Editing a nanobody against a Sphingobacteriaceae HMA domain protein

The target is a protein from Sphingobacteriaceae bacteria that contains a heavy-metal-associated (HMA) domain. The sequence used may cover only part of the protein.

Target sequence: MKSLKFWMAIATLPFISLSARAQFLKAEIQVSGLTCSMCQLATQKALKTIPFISDIKPDLNKNIYVVTFKKDQPVELDQIKSKIKGAGFSVSDLAVVFNFENQKIENNYHFKYGGNIYHFMNVPARTLDGQVKLSLLDKDFVPSAEFKKIAAQTTYPCYKSGYMGKERVYHVTI

Starting nanobody (VHH): DVQLQASGGGSVQAGGSLRLSCVASQNIDGLGGMGWYRQVPGSQRERVALIIGPLPVYAGSVEGRFTISRDNAKNSIYLQMNNLKPEDSAVYYCRANSYEFYWGQGTQVTVSS

Structure prediction before any mutation:
Amino acid sequence: MKSLKFWMAIATLPFISLSARAQFLKAEIQVSGLTCSMCQLATQKALKTIPFISDIKPDLNKNIYVVTFKKDQPVELDQIKSKIKGAGFSVSDLAVVFNFENQKIENNYHFKYGGNIYHFMNVPARTLDGQVKLSLLDKDFVPSAEFKKIAAQTTYPCYKSGYMGKERVYHVTI
Amino acid sequence: DVQLQASGGGSVQAGGSLRLSCVASQNIDGLGGMGWYRQVPGSQRERVALIIGPLPVYAGSVEGRFTISRDNAKNSIYLQMNNLKPEDSAVYYCRANSYEFYWGQGTQVTVSS
């Protein structure tokens, strides 16, 4: 009987019942500039120099780059912005997927992670568990006109400066 | 996942108006930010309007002409587009900040001079 020949080893696979760690998983990056293949290649090369990125896939149907982060390495979102700027382009939209572990949030909640603060703007009170997409609202992560409008209409000094004291504060929504 | 489908596109003469609608597959009350995007073939997608809680934010090229609104009871967001110009011609997409990266097919807006 063929089913008996497939009894090998399946029952001996270890169940790794690890709770998923709170961590950044991937980002979706839209870059302002020409859509030519050389411009896309230059952007991809710049992103490849970032040590916490493991994979980069352009999505030509949506004109974005999907980057996958390495596990257990600190993610510094300013490095993404800086490398794209150094290549002669700018970020026009950045969303990151973060895996949360039963994290309660509310509007204006300051989530400390990896040496940085992530300020939740204009979100309802809720518990985040599993993969959640966060959109960045900070200077140089959105078009400058959008940043200026948000900055003019918010009272948060850390939004304009990007800092609370010496700590970097990114501003996110869900 | 939340899926959003844009509709209400069409052809219009310059100076005309259109109203785009976007209906969500589930309740949008819990979402913090939503937006309208447009893309001309061969160009990158741009955000034309974003609503963050009560705060609307517009691209400079559409400010004063476009209005984003949100109707949580109907699980919908809208884009009222007035005084349309030929450069507004594009495929328009709506997006909620959701768990998954999904854009759908969008709705075509064509403005003739």
């Amino acid at each position: 009987m063929k089913s008996l020949k497939f009894w090998m080893a399946i029952a001996t696979l270890p169940f790794i019942s690890l709770s998923a760690r709170a961590q950044f998983l991937k980002a979706e990056i839209q870059v302002s500039g020409l859509t030519c293949s050389m411009c896309q290649l230059a952007t991809q090369k710049a992103l490849k120099t970032i040590p916490f990125i493991s994979d980069i896939k352009p999505d030509l149907n949506k004109n974005i780059y999907v980057v996958t982060f390495k596990k257990d390495q600190p993610v510094e979102l300013d490095q993404i912005k800086s490398k794209i700027k150094g290549a002669g382009f700018s970020v026009s939209d950045l969303a990151v997927v973060f895996n949360f572990e039963n994290q309660k949030i509310e509007n204006n909640y300051h989530f400390k992670y990896g040496g940085n603060i992530y300020h939740f703007m204009n979100v309802p009170a809720r518990t985040l568990d599993g993969q959640v997409k966060l959109s960045l609202l900070d200077k140089d992560f959105v078009p400058s006109a959008e940043f200026k409008k948000i900055a003019a209409q918010t009272t948060y000094p850390c939004y304009k400066s990007g800092y609370m004291g010496k700590e970097r504060v990114y501003h996110v929504t869900i | 996942d939340v899926q959003l489908q844009a509709s209400g596109g069409g052809s219009v003469q310059a100076g005309g108006s259109l109203r785009l609608s976007c209906v969500a597959s589930q309740n949008i009350d819990g979402l913090g930010g939503m937006g309208w995007y447009r893309q001309v073939p061969g160009s990158q997608r741009e955000r034309v309007a974003l609503i963050i809680g009560p705060l609307p934010v517009y691209a400079g090229s559409v400010e004063g002409r476009f209005t984003i609104s949100r109707d949580n009871a109907k699980n919908s967001i809208y884009l009222q587009m007035n005084n349309l110009k030929p450069e507004d011609s594009a495929v328009y997409y709506c997006r909620a900040n959701s768990y998954e990266f999904y854009w759908g097919q969008g709705t075509q807006v064509t403005v003739s001079s």

The site spans target strands containing Gln30, Asp93, Lys133 and Thr173, a helix bearing Glu146, Lys149, Ile150 and Gln153, and loop residues including Asn122 and the terminal Ile174. Both chains are numbered sequentially, without an antibody numbering scheme.

All structures and binding effects described here come from computational prediction, not laboratory measurement. Each candidate is made from, and compared with, the best design so far, called the incumbent. Edits are always to the binder, which starts without a reliably modelled position on the target.

1. Given Ile52Tyr and Gly53Leu in CDR2, the candidate is expected to fall short of the incumbent in binding. Both edits add bulk, but neither design docks convincingly, so there are no contacts to explain the difference.

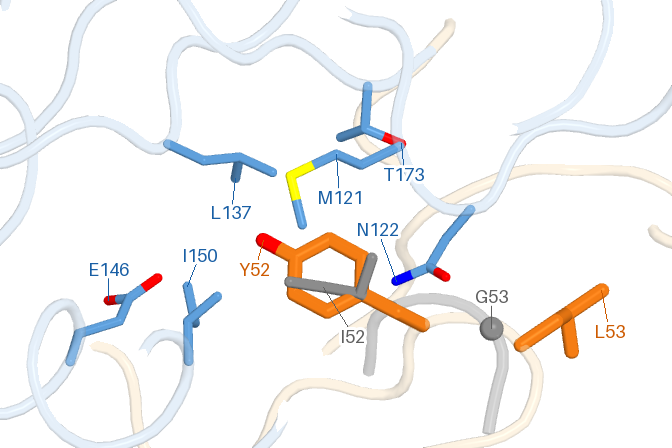
Ile52Tyr and Gly53Leu with target residues including Asn122, Leu137 and Thr173, showing old side chains in gray, new ones in orange and the target's residues in blue. Only one of the repeated predictions is pictured each time, with dashes for its possible hydrogen bonds; only those that persist from model to model count as bonds in the text.

2. For predicted binding, Gly53Ala in CDR2 is detrimental. The docking remains uncertain. Since both replacements of Gly53 occur in weaker candidates, the loop may need backbone angles that glycine adopts most easily.

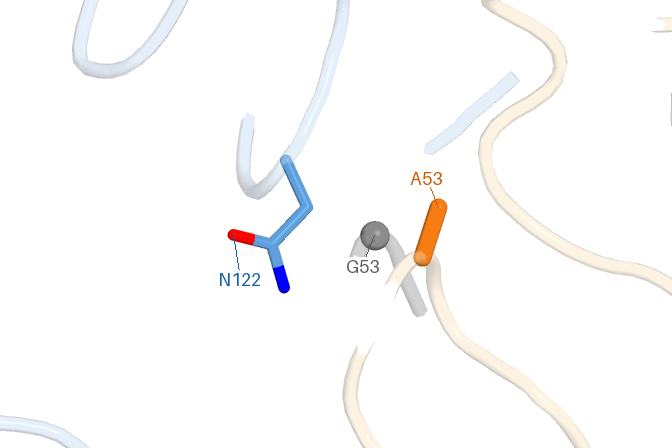
Gly53Ala with target Asn122.

3. Introduced together into CDR2, Pro54Asp and Pro56Leu are a predicted improvement for binding, and this candidate becomes the incumbent. A credible complex appears, with Asp54 grazing target Asn122 and Leu56 grazing target Gln153. Such light contacts explain little. Removing two prolines may let the loop settle into a better shape, though neither edit can be credited alone.

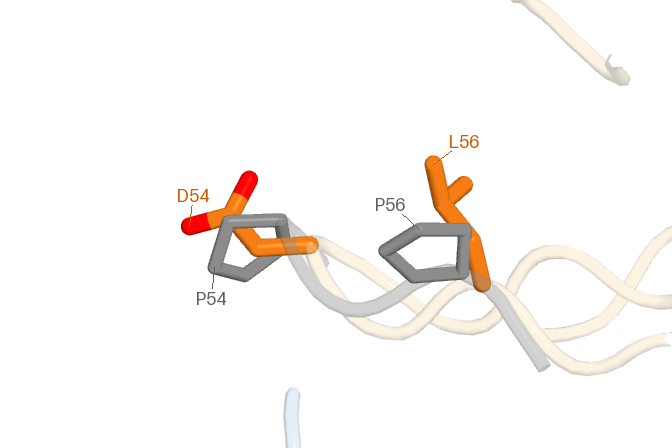
Pro56Leu and Pro54Asp, with no target residue near enough to draw.

4. With Asn97Thr and Phe101Val in CDR3, the candidate is predicted to bind far worse. In the incumbent, Asn97 hydrogen-bonds to target Ser135, and Phe101 rests against target Glu28, Val66 and Lys133. With shorter, branched side chains at both positions, the binder can no longer be placed reliably. Either edit could be responsible.

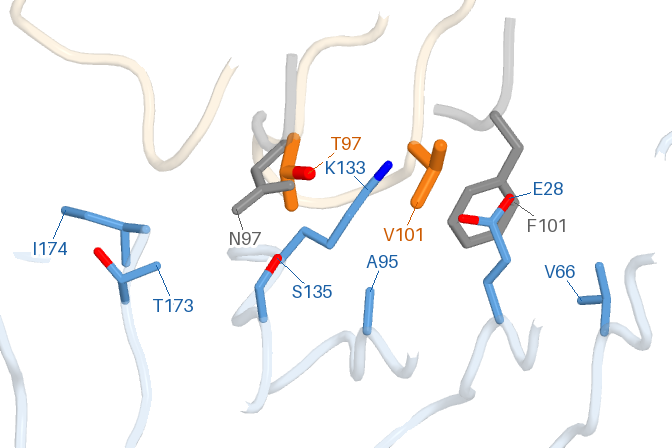
Asn97Thr and Phe101Val laid onto the earlier design's pose, with target residues including Glu28, Val66, Lys133 and Ser135.

5. Together, Leu31Phe in CDR1 and Phe101Lys in CDR3 push predicted binding downward. Leu31 only brushes target Ile174, whereas Phe101 has substantial packing to lose. The candidate's docking is uncertain. A lysine in place of the ring could repel target Lys133, but the paired edits leave the cause open.

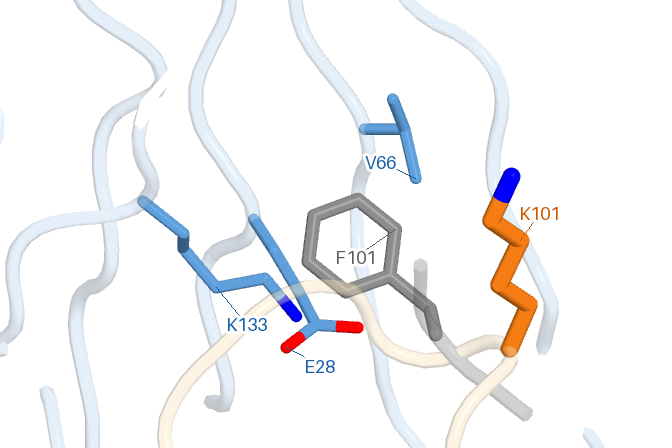
Phe101Lys laid onto the earlier design's pose, with target Glu28, Val66 and Lys133.

6. If Ile52His in CDR2 and Phe101Lys are introduced, the predicted verdict for binding is severe impairment. Ile52 normally lies against target Leu137 and Thr173, a largely nonpolar contact that histidine may suit poorly. With the Phe101 ring also gone, no dependable complex emerges.

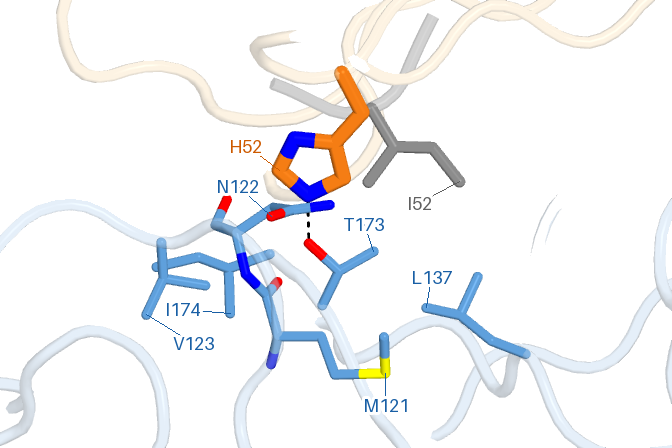
Ile52His with target residues including Asn122, Leu137 and Thr173.

7. Given Tyr58Gln in CDR2, the candidate is expected to surpass the incumbent in binding, and it takes over. Both side chains make only glancing contact with target Lys149, and binder Trp103 loses its packing against target Ile64. The contacts do not explain the gain, although a flexible, polar glutamine is a reasonable neighbour for lysine.

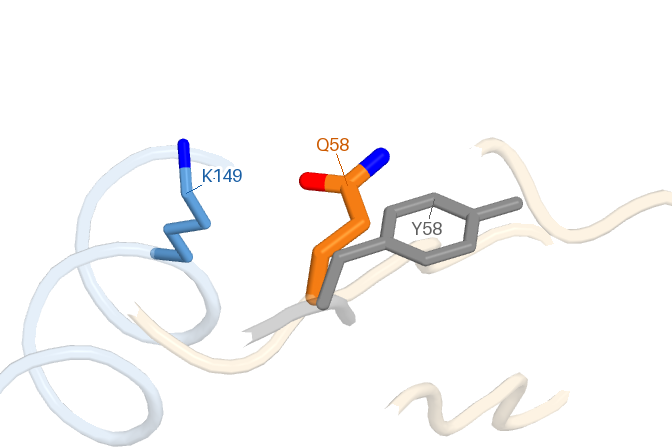
Tyr58Gln with target Lys149.

8. For predicted binding, Arg95Glu in CDR3 is detrimental. Arg95 sits near the positive target Lys133, but Glu95 ends up near the negative target Glu28, so the reversal apparently trades one repulsion for another. Binder Arg45 gains a hydrogen bond to target Gln30, while binder Val57 loses contact with target Ile150.

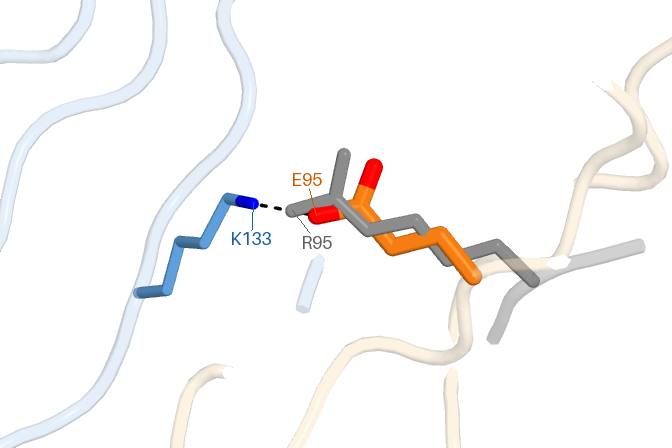
Arg95Glu with target Lys133.

9. Introduced into CDR1, Leu31Ser is predicted to be neutral for binding, so the incumbent stays. Leu31 has no consistent target contact in this incumbent, and serine just skims target Ile174. The leucine side chain therefore seems dispensable.

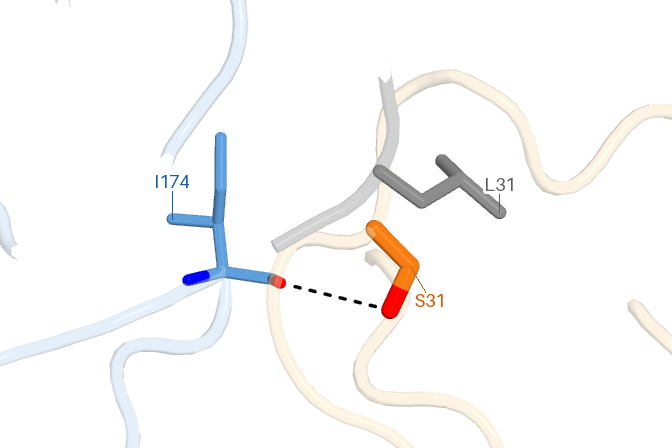
Leu31Ser with target Ile174.

10. With Phe101Ile in CDR3, the candidate is predicted to bind far worse. Phe101 lies against target Glu28 and Lys133, and replacing it alone is enough to make the docking unreliable. Isoleucine is also hydrophobic, so shape probably matters: a broad, flat ring can cover the carbon stems of these charged side chains. That reading also fits the candidates carrying valine or lysine here.

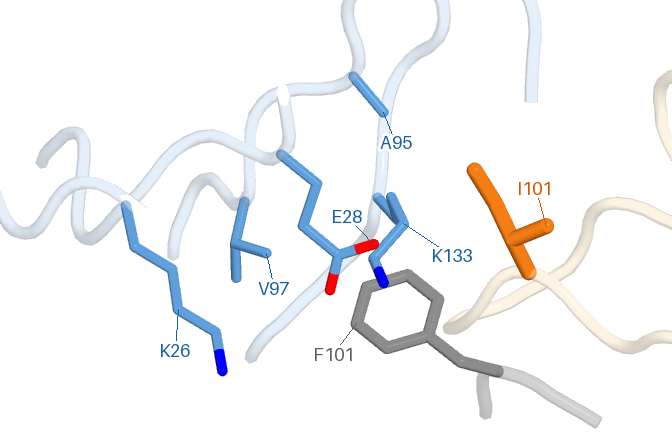
Phe101Ile with target residues including Glu28, Ala95 and Lys133.

11. Together, Gly32Ala in CDR1 and Arg95Met in CDR3 leave predicted binding about where it was, and neither is kept. Position 32 exchanges a backbone hydrogen bond with target Ile174 for packing against it. Met95 removes the like-charge pairing with target Lys133 but finds no regular partner. Binder Tyr99 gains packing with target Leu128 and a backbone hydrogen bond with Lys133, which also forms a salt bridge with binder Glu100. Meanwhile binder Gly33, Ile52 and Asn97 lose contacts with target Ile174, Leu137 and Ser135, respectively. Gains and losses may cancel.

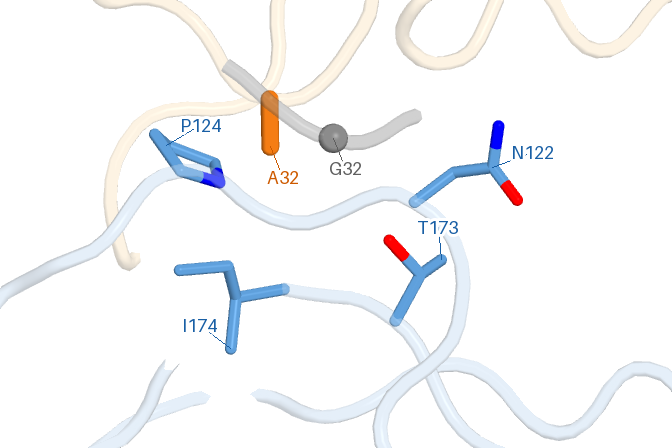
Gly32Ala with target Asn122, Pro124, Thr173 and Ile174.

12. If Leu31Asp is introduced into CDR1, the predicted verdict for binding is impairment. Leucine has no lasting contact, and aspartate, like serine, only brushes target Ile174. Contacts alone cannot separate the two replacements, so the negative charge may be the problem.

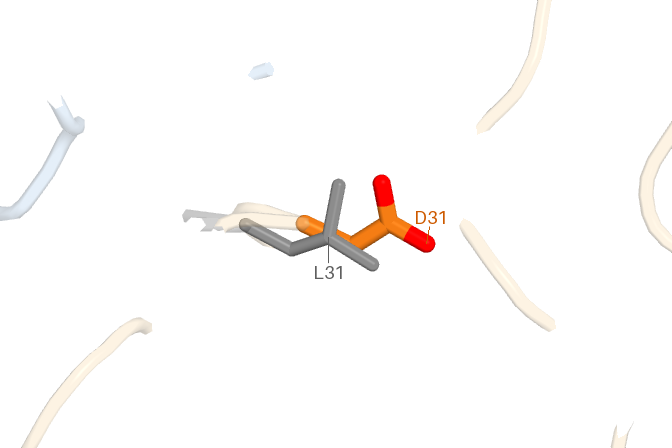
Leu31Asp, with no target residue within drawing range.

13. Given Val57Leu in CDR2, the candidate is expected to fall short of the incumbent in binding. Valine nestles against Glu146 and Ile150 on the target helix, while the longer leucine meets Lys149 and Ile150. Binder Ile52 loses contact with target Leu137, and the backbone of binder Leu56 loses a hydrogen bond to target Gln153. One extra carbon seems enough to displace the loop.

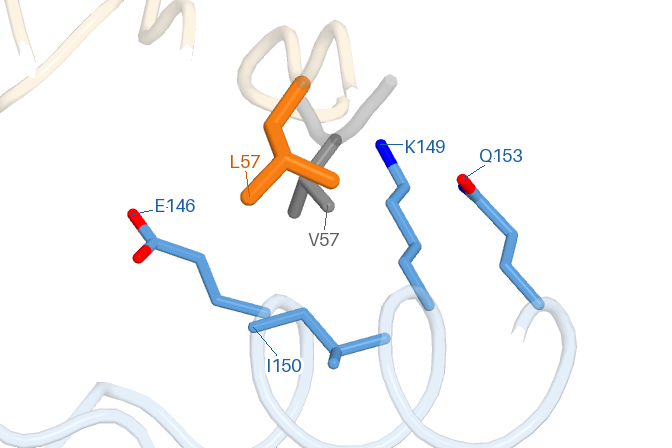
Val57Leu with target Glu146, Lys149, Ile150 and Gln153.

14. For predicted binding, Asn97Glu in CDR3 is strongly detrimental. Asn97 hydrogen-bonds to target Ser135, whereas the glutamate candidate has no trustworthy placement. Extra length and charge probably fit badly here. The hydrogen bond is unlikely to be the whole reason, since candidate 11 loses it without a net predicted cost.

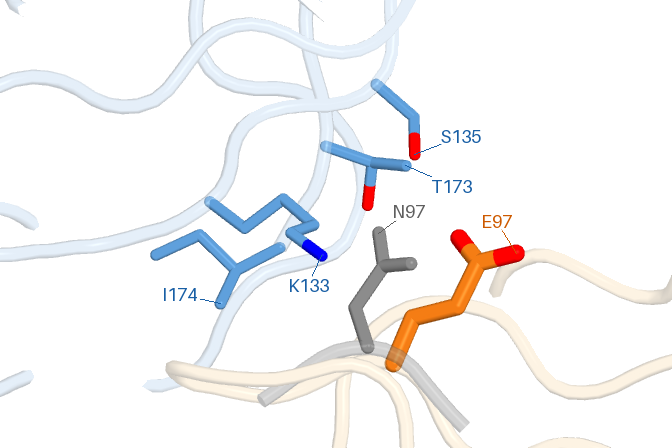
Asn97Glu with target Lys133, Ser135, Thr173 and Ile174.

15. Introduced into CDR2, Leu56Thr is predicted to be neutral for binding, and leucine stays. Both residues hydrogen-bond to target Gln153 through their backbone, which plausibly explains why the side chain matters little.

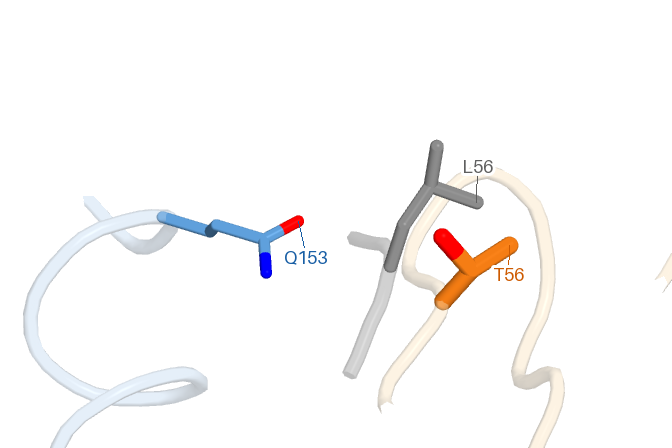
Leu56Thr with target Gln153.

16. With Val57Glu in CDR2, the candidate is predicted to bind far worse. Valine's snug contact with target Glu146 and Ile150 gives way to uncertain docking. Glutamate would put a negative charge beside another one, and against a nonpolar surface.

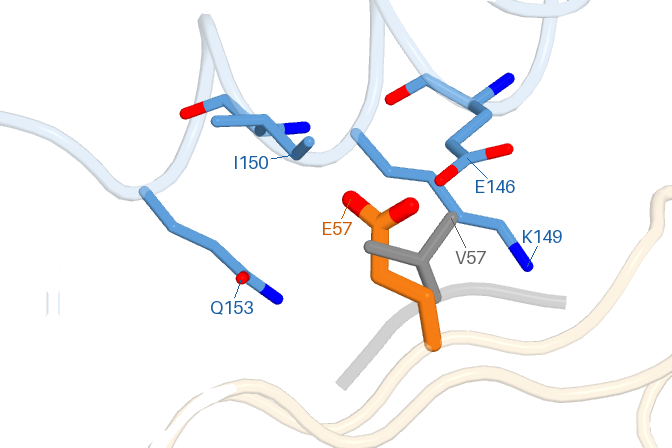
Val57Glu with target Glu146, Lys149, Ile150 and Gln153.

17. The Val57Arg edit in CDR2 pushes predicted binding sharply downward. Arginine could in principle pair with target Glu146, yet the model again finds no convincing complex. Leucine, glutamate and arginine together suggest that the space beside target Ile150 suits a small, nonpolar side chain.

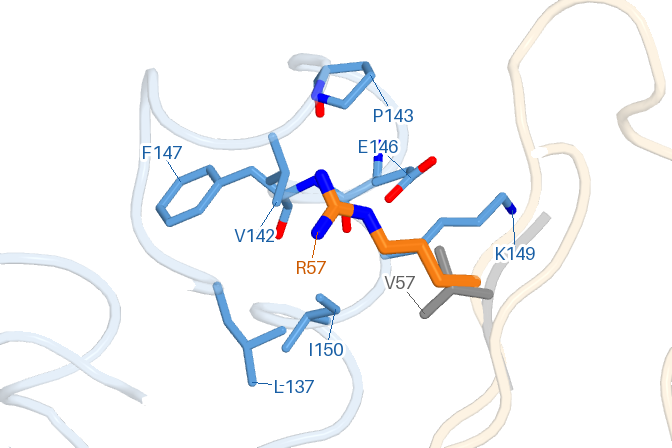
Val57Arg laid onto the earlier design's pose, with target residues including Glu146, Lys149 and Ile150.

18. If Tyr99Gly is introduced into CDR3, the predicted verdict for binding is a large improvement, making this the new incumbent. Tyrosine leans on target Val132, while glycine forms a backbone-to-backbone hydrogen bond with target Lys133. Binder Glu100 gains a salt bridge to Lys133, Arg47 a hydrogen bond to the backbone of target Ser92, and Gln58 firmer contact with target Lys149. The Ile52 contact with target Leu137 and the Asn97 bond to target Ser135 disappear. Removing the ring may let CDR3 lie more comfortably along the target strand. However, candidate 11 makes both Lys133 interactions while keeping tyrosine, so those alone do not explain the gain.

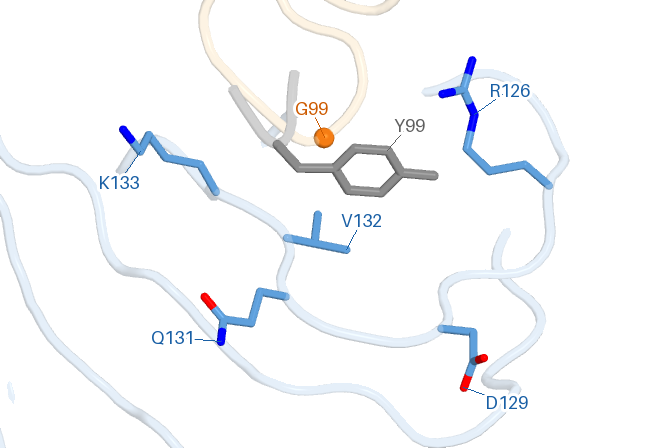
Tyr99Gly with target residues including Gln131, Val132 and Lys133.

Candidate 18 is the best design overall, carrying Pro54Asp, Pro56Leu, Tyr58Gln and Tyr99Gly. Its interface is confidently modelled, and its predicted binding is far better than that of the starting design.

Final sequence: DVQLQASGGGSVQAGGSLRLSCVASQNIDGLGGMGWYRQVPGSQRERVALIIGDLLVQAGSVEGRFTISRDNAKNSIYLQMNNLKPEDSAVYYCRANSGEFYWGQGTQVTVSS

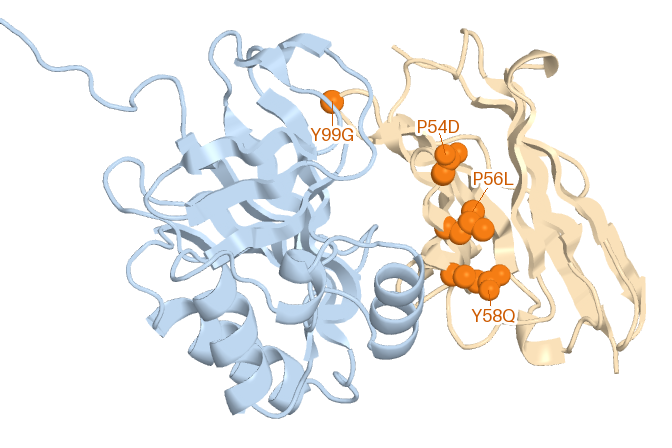
The whole final complex, with the target in pale blue, the binder in pale orange and side chains that differ from the start as orange spheres.

The predictions favor a binder whose CDR3 engages target Lys133 in three ways: through the backbone of Gly99, the negative charge of Glu100 and the aromatic ring of Phe101, which also covers target Ala95. At binder position 97 they favor a compact, neutral asparagine, now resting against target Ile174.

In CDR2, they favor small, nonpolar Val57 against target Glu146 and Ile150, glutamine at 58 beside target Lys149, glycine at 53, and the proline-free pair at 54 and 56. Position 56 accepts leucine or threonine, with its backbone bonding to target Gln153. Hydrophobic binder residues Ile52 and Leu55 flank target Asn122.

Other modelled contacts are never edited directly, so their importance is untested. The backbones of binder Gly30 and Gly33 bond to target Arg126 and Ile174. Framework Ser43, Gln44 and Arg45 meet the region around target Gln30 and Asn63, and framework Arg47 forms salt bridges with target Asp93 and Glu146.

The predictions argue against replacing the ring at binder position 101, adding length or charge at 57, restoring tyrosine at 99, or placing an acidic side chain at 31, 95 or 97.